# Side-chain changes in a nanobody modelled against a SWIM-type domain-containing protein

The starting design was a 112-residue nanobody (VHH), directed at a SWIM-type domain-containing protein from the Asgard group. All structures and binding outcomes below came from computation, not experiment.

Target sequence: MSLPSKEVKMLEKEELTQSDIEYFRSKYGKRFVRALRAVEEGRVLEFLFRPSETTKWIVQGKRRAYLVIPGVFCTCRSFYHSVVMEREVQMCYHLLAQAIAEARNQQKRVESTDAERRDMSAELRRTD

Starting design: EVQLVESGGGLVQAGGSLRLSCVASGIISSPSLLAWYRQPPGNERDWVATIVDDYTIYADSVKGRFTVSRDNAKNTLYLQMNSLEPEDTATYYCWDFNKDIWGQGTLVTVSS

Residues are numbered sequentially along each chain, without an antibody numbering scheme. The binder's CDR1 and CDR2 lay against target strands bearing L45, F47, I58 and V110, while CDR3 reached toward target residues D119 to R126. Framework residues Y37, E44, D46 and W47 met the target segment from Q60 to A65. Each step modified the working design, meaning the best one up to that point.

## Step 1. Positions 29 and 55

The changes were S to N at position 29 in CDR1 and Y to F at position 55 in CDR2. S29 had touched target E116, and Y55 had hydrogen-bonded to the backbone of target G42 while resting against L45 and K108. Against the target, this variant showed a large loss in predicted affinity. It could not be placed reliably, and this step alone could not apportion the loss. Neither change was kept.

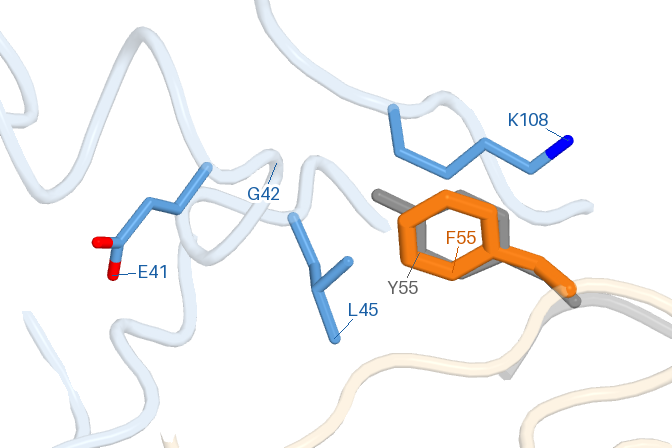
Y to F at position 55 near target E41, G42, L45 and K108, with the old side chain gray, the new one orange and target residues blue. The close-ups each come from a single predicted structure, whose polar contacts are dashed; the text follows the consensus of the predictions, so the two can differ.

## Step 2. Position 29

S was changed to G at position 29, removing the side chain that met target E116. Predicted binding paralleled that of the working design, which was retained. G29 only grazed E116, while binder N98 gained contact with target M120. The serine apparently contributed little here.

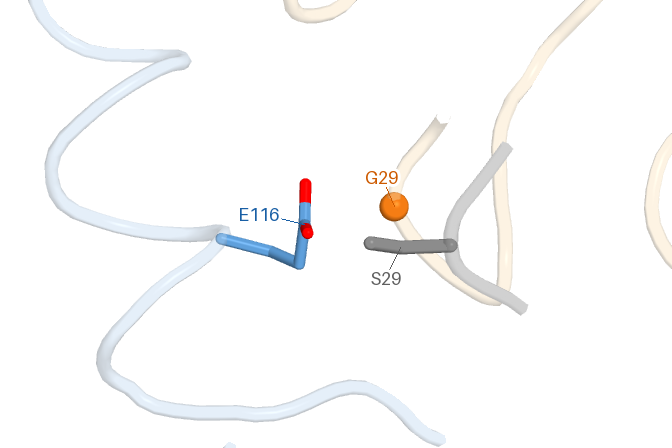
S to G at position 29, beside target E116.

## Step 3. Position 33

L was changed to Q at position 33, a CDR1 residue lying against target I58. The modelled interface became much weaker, and the change was dropped. No dependable pose emerged. A polar amide probably suited this hydrophobic strand surface poorly.

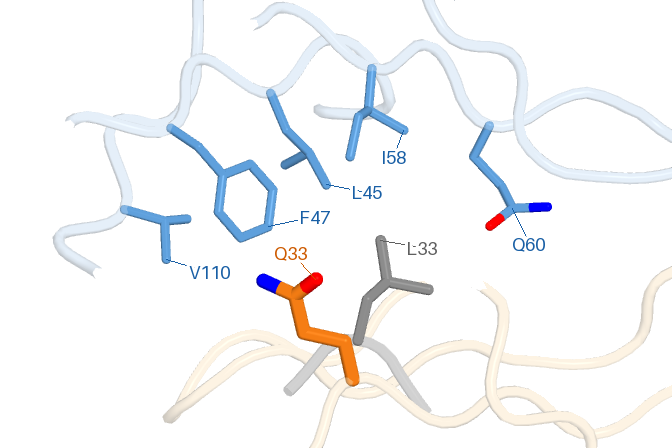
L to Q at position 33, superposed on the earlier pose, with target L45, F47, I58, Q60 and V110.

## Step 4. Position 100

D was changed to G at position 100 in CDR3. The aspartate had formed a salt bridge with target R126 and lain against the like-charged E123. Computed affinity fell sharply, so D100 stayed. The variant had no well-defined pose to explain the result, although glycine may have made the loop too flexible.

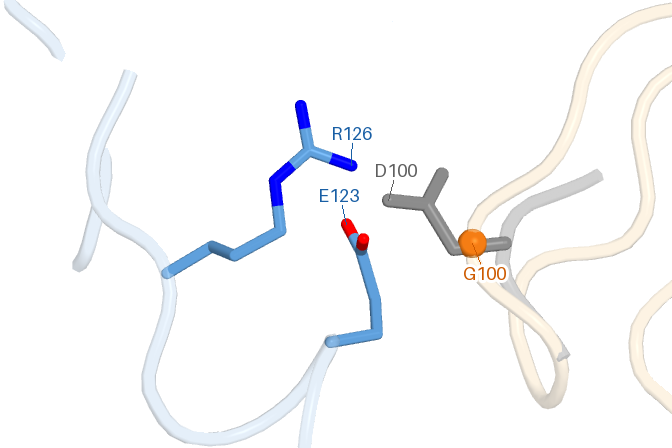
D to G at position 100, with target E123 and R126.

## Step 5. Position 55

Y was changed to E at position 55, replacing the ring that touched target L45 and K108 and bonded to the G42 backbone. The variant's predicted binding fell far below the working design's, and it was discarded. Its placement was uncertain. Glutamate probably could not reproduce the reach and packing of tyrosine, even with the positive K108 nearby.

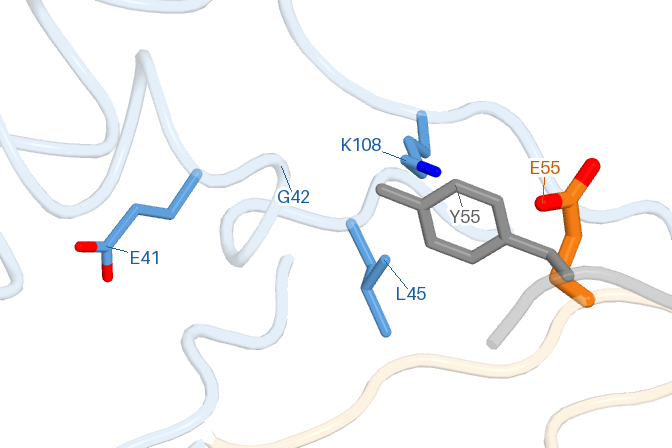
Y to E at position 55, with target E41, G42, L45 and K108.

## Step 6. Positions 50 and 55

Both changes lay in CDR2: T to F at position 50 and Y to S at position 55. The old residues had hydrogen-bonded to target Q60 and the target G42 backbone, respectively. The interface was predicted to be far weaker, and neither change was retained. No reliable complex was obtained. Added bulk at 50, lost reach at 55, or both could have been responsible.

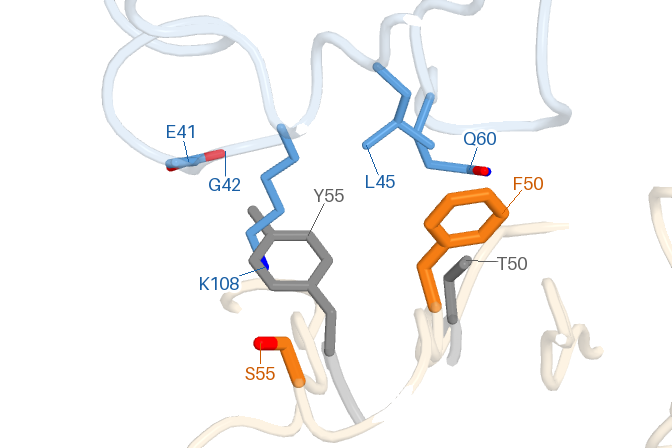
T to F at position 50 and Y to S at position 55, with target G42, L45, Q60 and K108.

## Step 7. Position 100

D was changed to K at position 100, reversing the charge beside target E123 and R126. Predicted affinity was essentially unchanged, and the working design stood. K100 merely brushed target D119 and M120. Binder S29 gained a hydrogen bond to target E116 and binder L33 reached target L45 and F47, while binder Y37 and W95 lost contact with target R63 and A65, respectively. The R126 salt bridge thus seemed dispensable, and its removal alone was unlikely to explain step 4.

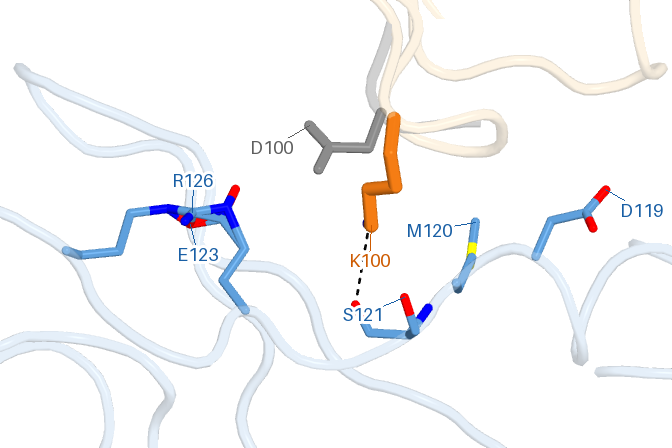
D to K at position 100, with target D119, M120, S121, E123 and R126.

## Step 8. Position 50

T was changed to L at position 50, where the threonine had hydrogen-bonded to target Q60. The variant greatly underperformed the working design in modelled binding and was set aside. It found no convincing pose. Leucine is larger and lacks a hydroxyl, so it may have crowded Q60 while depriving it of a partner.

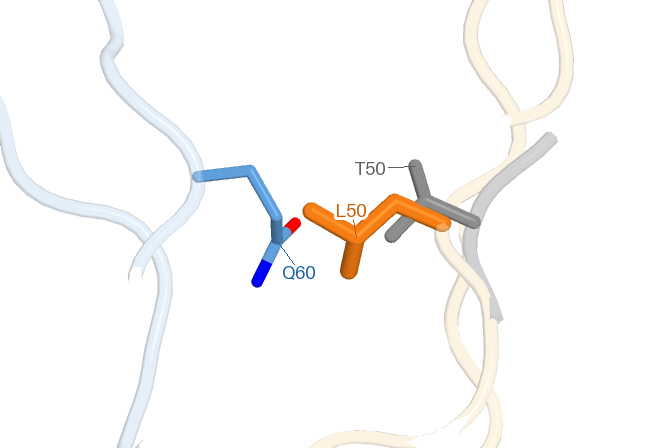
T to L at position 50, superposed on the earlier pose, with target Q60.

## Step 9. Position 55

Y was changed to F at position 55, this time alone, removing only the hydroxyl from the residue bonded to the target G42 backbone. The computed interface became much weaker, and Y55 was retained. The pose was again unresolved. Because the ring remained, the hydrogen bond was probably what mattered, and this change was sufficient to account for step 1.

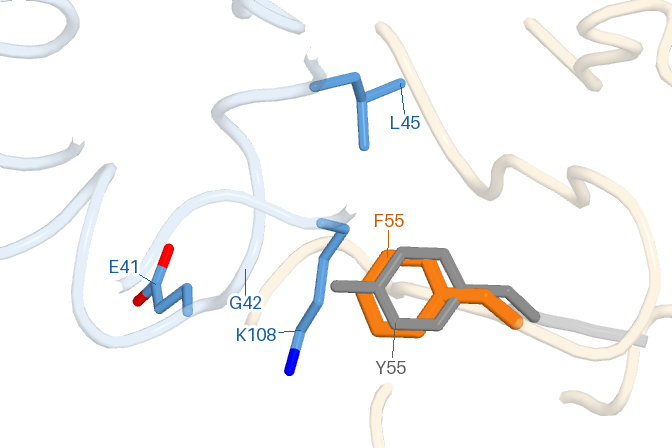
Y to F at position 55, with target E41, G42, L45 and K108.

## Step 10. Positions 52 and 98

The changes were V to W at position 52 in CDR2 and N to K at position 98 in CDR3. V52 had nestled against target F47 and V110, whereas N98 had only skimmed target E116, D119 and M120. The pair gave a large loss in predicted affinity and was dropped. No trustworthy pose resulted. Tryptophan may have overfilled the valine's site, but the lysine could not be excluded as a cause.

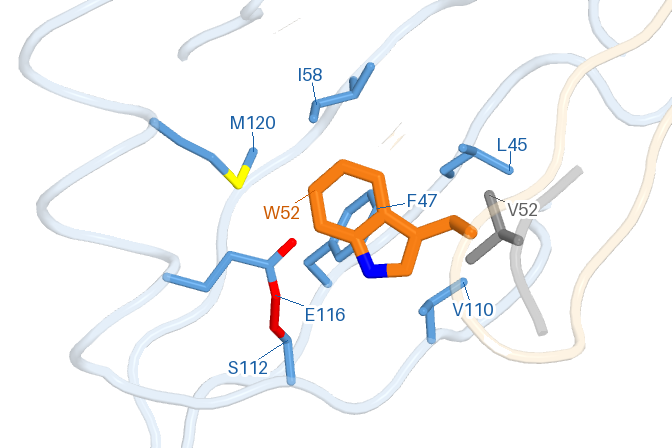
V to W at position 52, amid target L45, F47, I58, V110 and neighbouring residues.

## Step 11. Positions 33 and 100

L was changed to K at position 33, and D to S at position 100. L33 had contacted target I58, and D100 target E123 and R126. Predicted binding underperformed the working design, and both changes were discarded. K33 lay along target F47, V110 and S112 and hydrogen-bonded to the E111 backbone. S100 made only glancing contact with target R118 and E123, and binder P31 lost target S112. Giving up the leucine's contact with I58 may have been costly, though neither change was isolated.

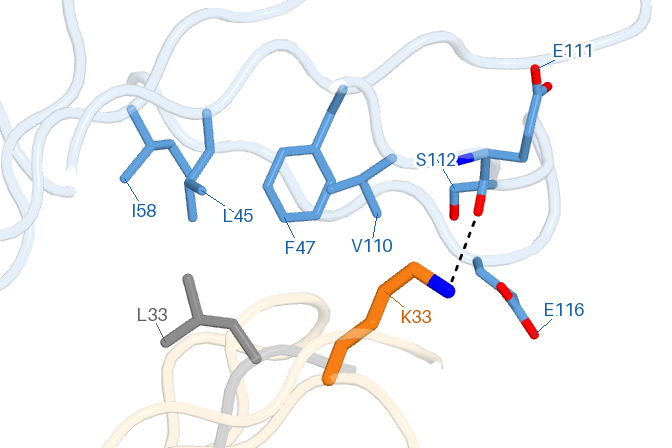
L to K at position 33, with target F47, I58, V110, E111, S112 and neighbouring residues.

## Step 12. Position 97

F was changed to N at position 97, a CDR3 residue that had rested on target I58, A65 and M120. The modelled interface became stronger, and the variant became the working design. N97 scarcely reached I58 and A65, while binder N98 gained contact with target M120. The contacts did not readily explain the gain, although the smaller residue may have let the loop settle differently.

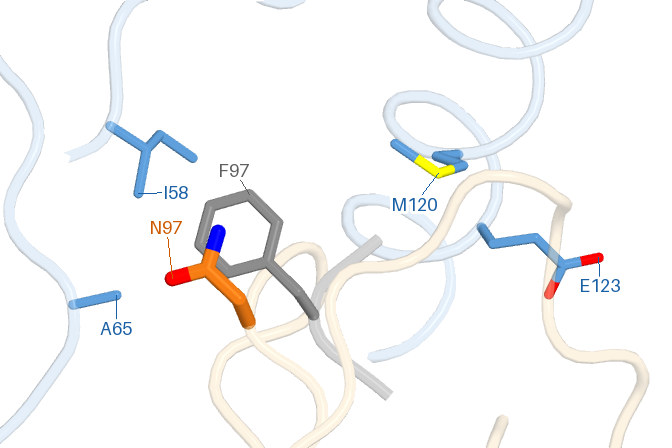
F to N at position 97, with target I58, A65, M120 and E123.

## Step 13. Positions 29 and 55

S to N at position 29 and Y to F at position 55 were applied to the design carrying N97. Here S29 had no persistent target contact, while Y55 still bonded to the target G42 backbone and touched G42, L45 and K108. Predicted affinity dropped steeply, and the pair was rejected. The complex could not be modelled with confidence, consistent with a continued need for the tyrosine hydroxyl.

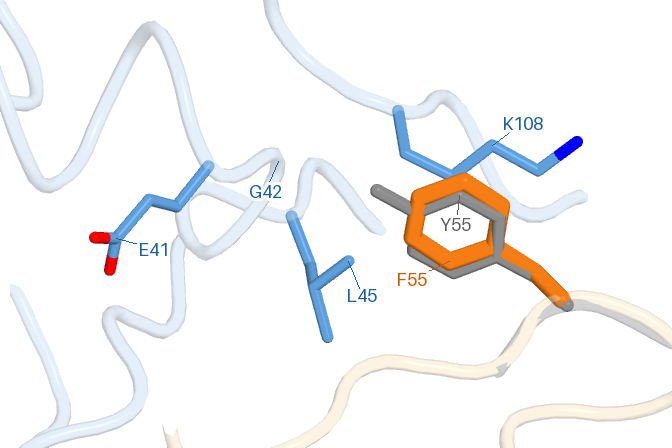
Y to F at position 55, superposed on the earlier pose, with target E41, G42, L45 and K108.

## Step 14. Position 31

P was changed to K at position 31 in CDR1, where the proline had lain against target V110 and S112. The variant outperformed the working design in predicted binding and replaced it. K31 hydrogen-bonded to the backbone of target E111 and contacted E111, S112 and E116. A long, positive side chain plausibly suited this acidic stretch, although no salt bridge was seen.

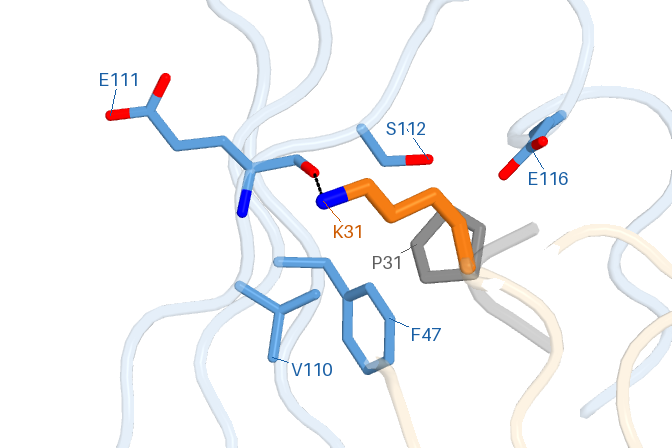
P to K at position 31, with target F47, V110, E111, S112 and E116.

## Step 15. Position 31

K was changed to S at position 31, shortening the residue that spanned target E111, S112 and E116. The computed interface became weaker, so K31 was kept. S31 hydrogen-bonded to target S112 and E116 but lost E111. Those new bonds apparently did not compensate for the lysine's reach, charge or backbone contact.

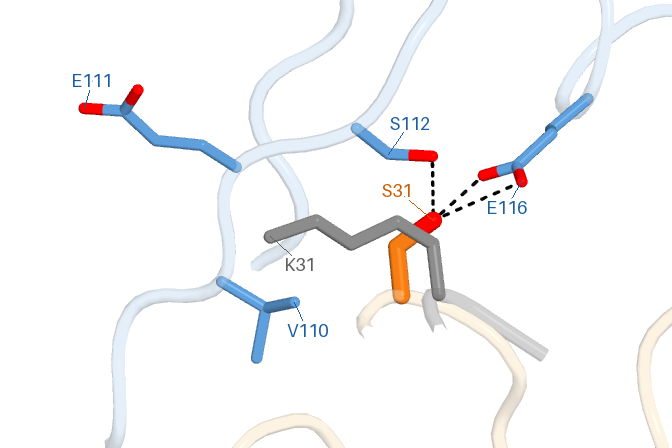
K to S at position 31, with target V110, E111, S112 and E116.

## Step 16. Position 50

T was changed to G at position 50, deleting the side chain bonded to target Q60. The result was a large loss in predicted affinity, and T50 remained. The binder adopted a different pose, in which G50 had no lasting target contact. Since both leucine and glycine fared badly, the threonine's hydrogen bond and compact shape probably helped to fix the orientation.

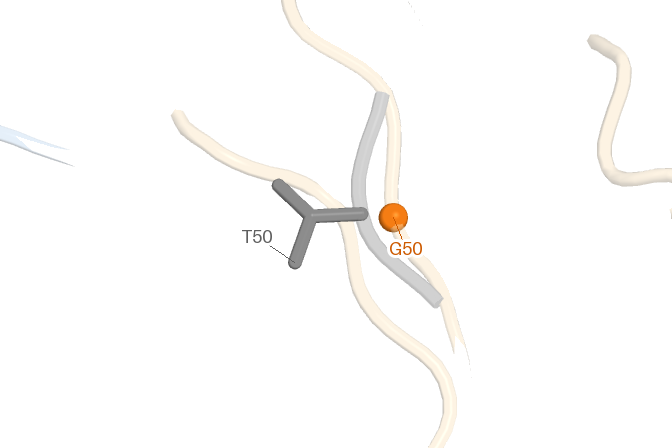
T to G at position 50, with the earlier binder superposed on the variant's pose and no target residue near enough to be drawn.

## Step 17. Positions 97 and 98

N was changed to F at both positions 97 and 98. N97 had been in marginal contact with target A65 and M120, and N98 had rested on M120. Modelled binding surpassed the working design's, and both changes were carried forward. F97 contacted target I58, A65, Y66, L67 and L124. F98 lay against target F47, F49, I58 and M120 and formed a backbone-to-backbone hydrogen bond with S121. The rings probably covered this hydrophobic patch together. Step 12 suggested that the value of F97 depended on its surroundings, but F98 was never tested alone.

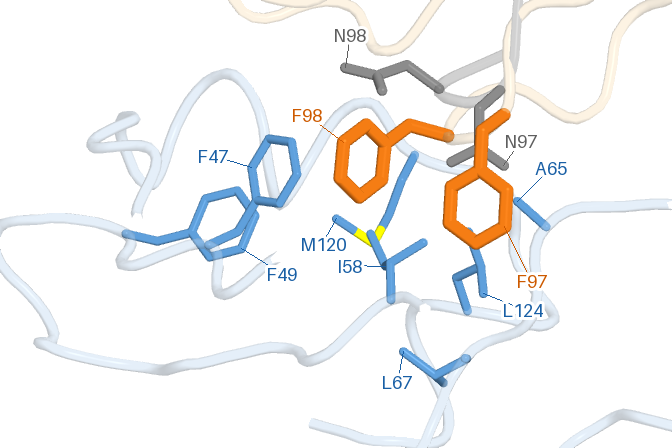
N to F at positions 97 and 98, with target F47, F49, I58, A65, L67, M120 and L124.

## Step 18. Position 33

L was changed to R at position 33, where the leucine now contacted target L45, F47 and I58. The predicted interface became far weaker, and L33 was retained. R33 formed a salt bridge with target E116 and a hydrogen bond to the E111 backbone, but left the hydrophobic patch. Binder K31 lost target S112, and binder Y37 shifted its backbone hydrogen bond from target A65 to R64. Binder R45 and F97 gained contacts with target R63 and F47, respectively. As with glutamine and lysine, polar chemistry seemed a poor substitute for leucine's packing.

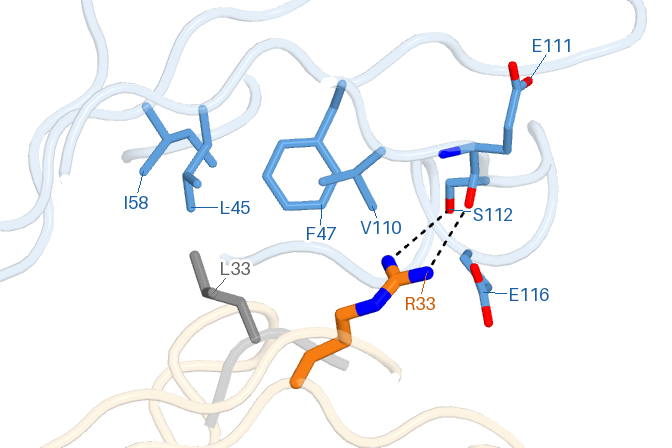
L to R at position 33, with target L45, F47, I58, V110, E111, S112 and E116.

## The final design and the target's preferences

The best design came from step 17. It had a confidently modelled interface and far better predicted binding than the start. Because position 97 had returned to F, the net changes were P to K at position 31 and N to F at position 98.

Final design: EVQLVESGGGLVQAGGSLRLSCVASGIISSKSLLAWYRQPPGNERDWVATIVDDYTIYADSVKGRFTVSRDNAKNTLYLQMNSLEPEDTATYYCWDFFKDIWGQGTLVTVSS

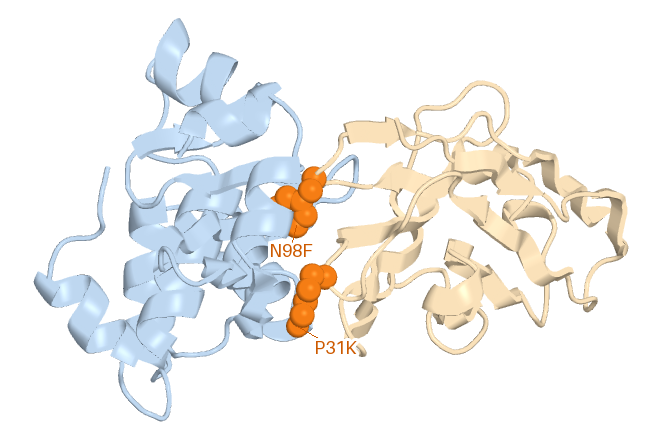
The final complex, with the target pale blue, the binder pale orange and side chains that differ from the start as orange spheres.

The predictions favored a hydrophobic centre, with binder L33, V52, F97 and F98 covering the target surface around L45, F47, F49, I58 and V110. Around it, they favored precise polar contacts: tyrosine at binder position 55 for the target G42 backbone, threonine at 50 for target Q60, and lysine at 31 for the stretch from target E111 to E116. Framework residues Y37, E44, D46 and W47 held the target segment from Q60 to A65, but were never varied. Binder position 29 tolerated glycine and position 100 tolerated lysine, although the final design kept D100, now paired with target R64.

The predictions argued against polar or charged residues at binder position 33, losing the tyrosine or even its hydroxyl at 55, replacing threonine at 50 with leucine or glycine, shortening lysine to serine at 31, and placing glycine at 100. They also disfavored tryptophan at 52 combined with lysine at 98.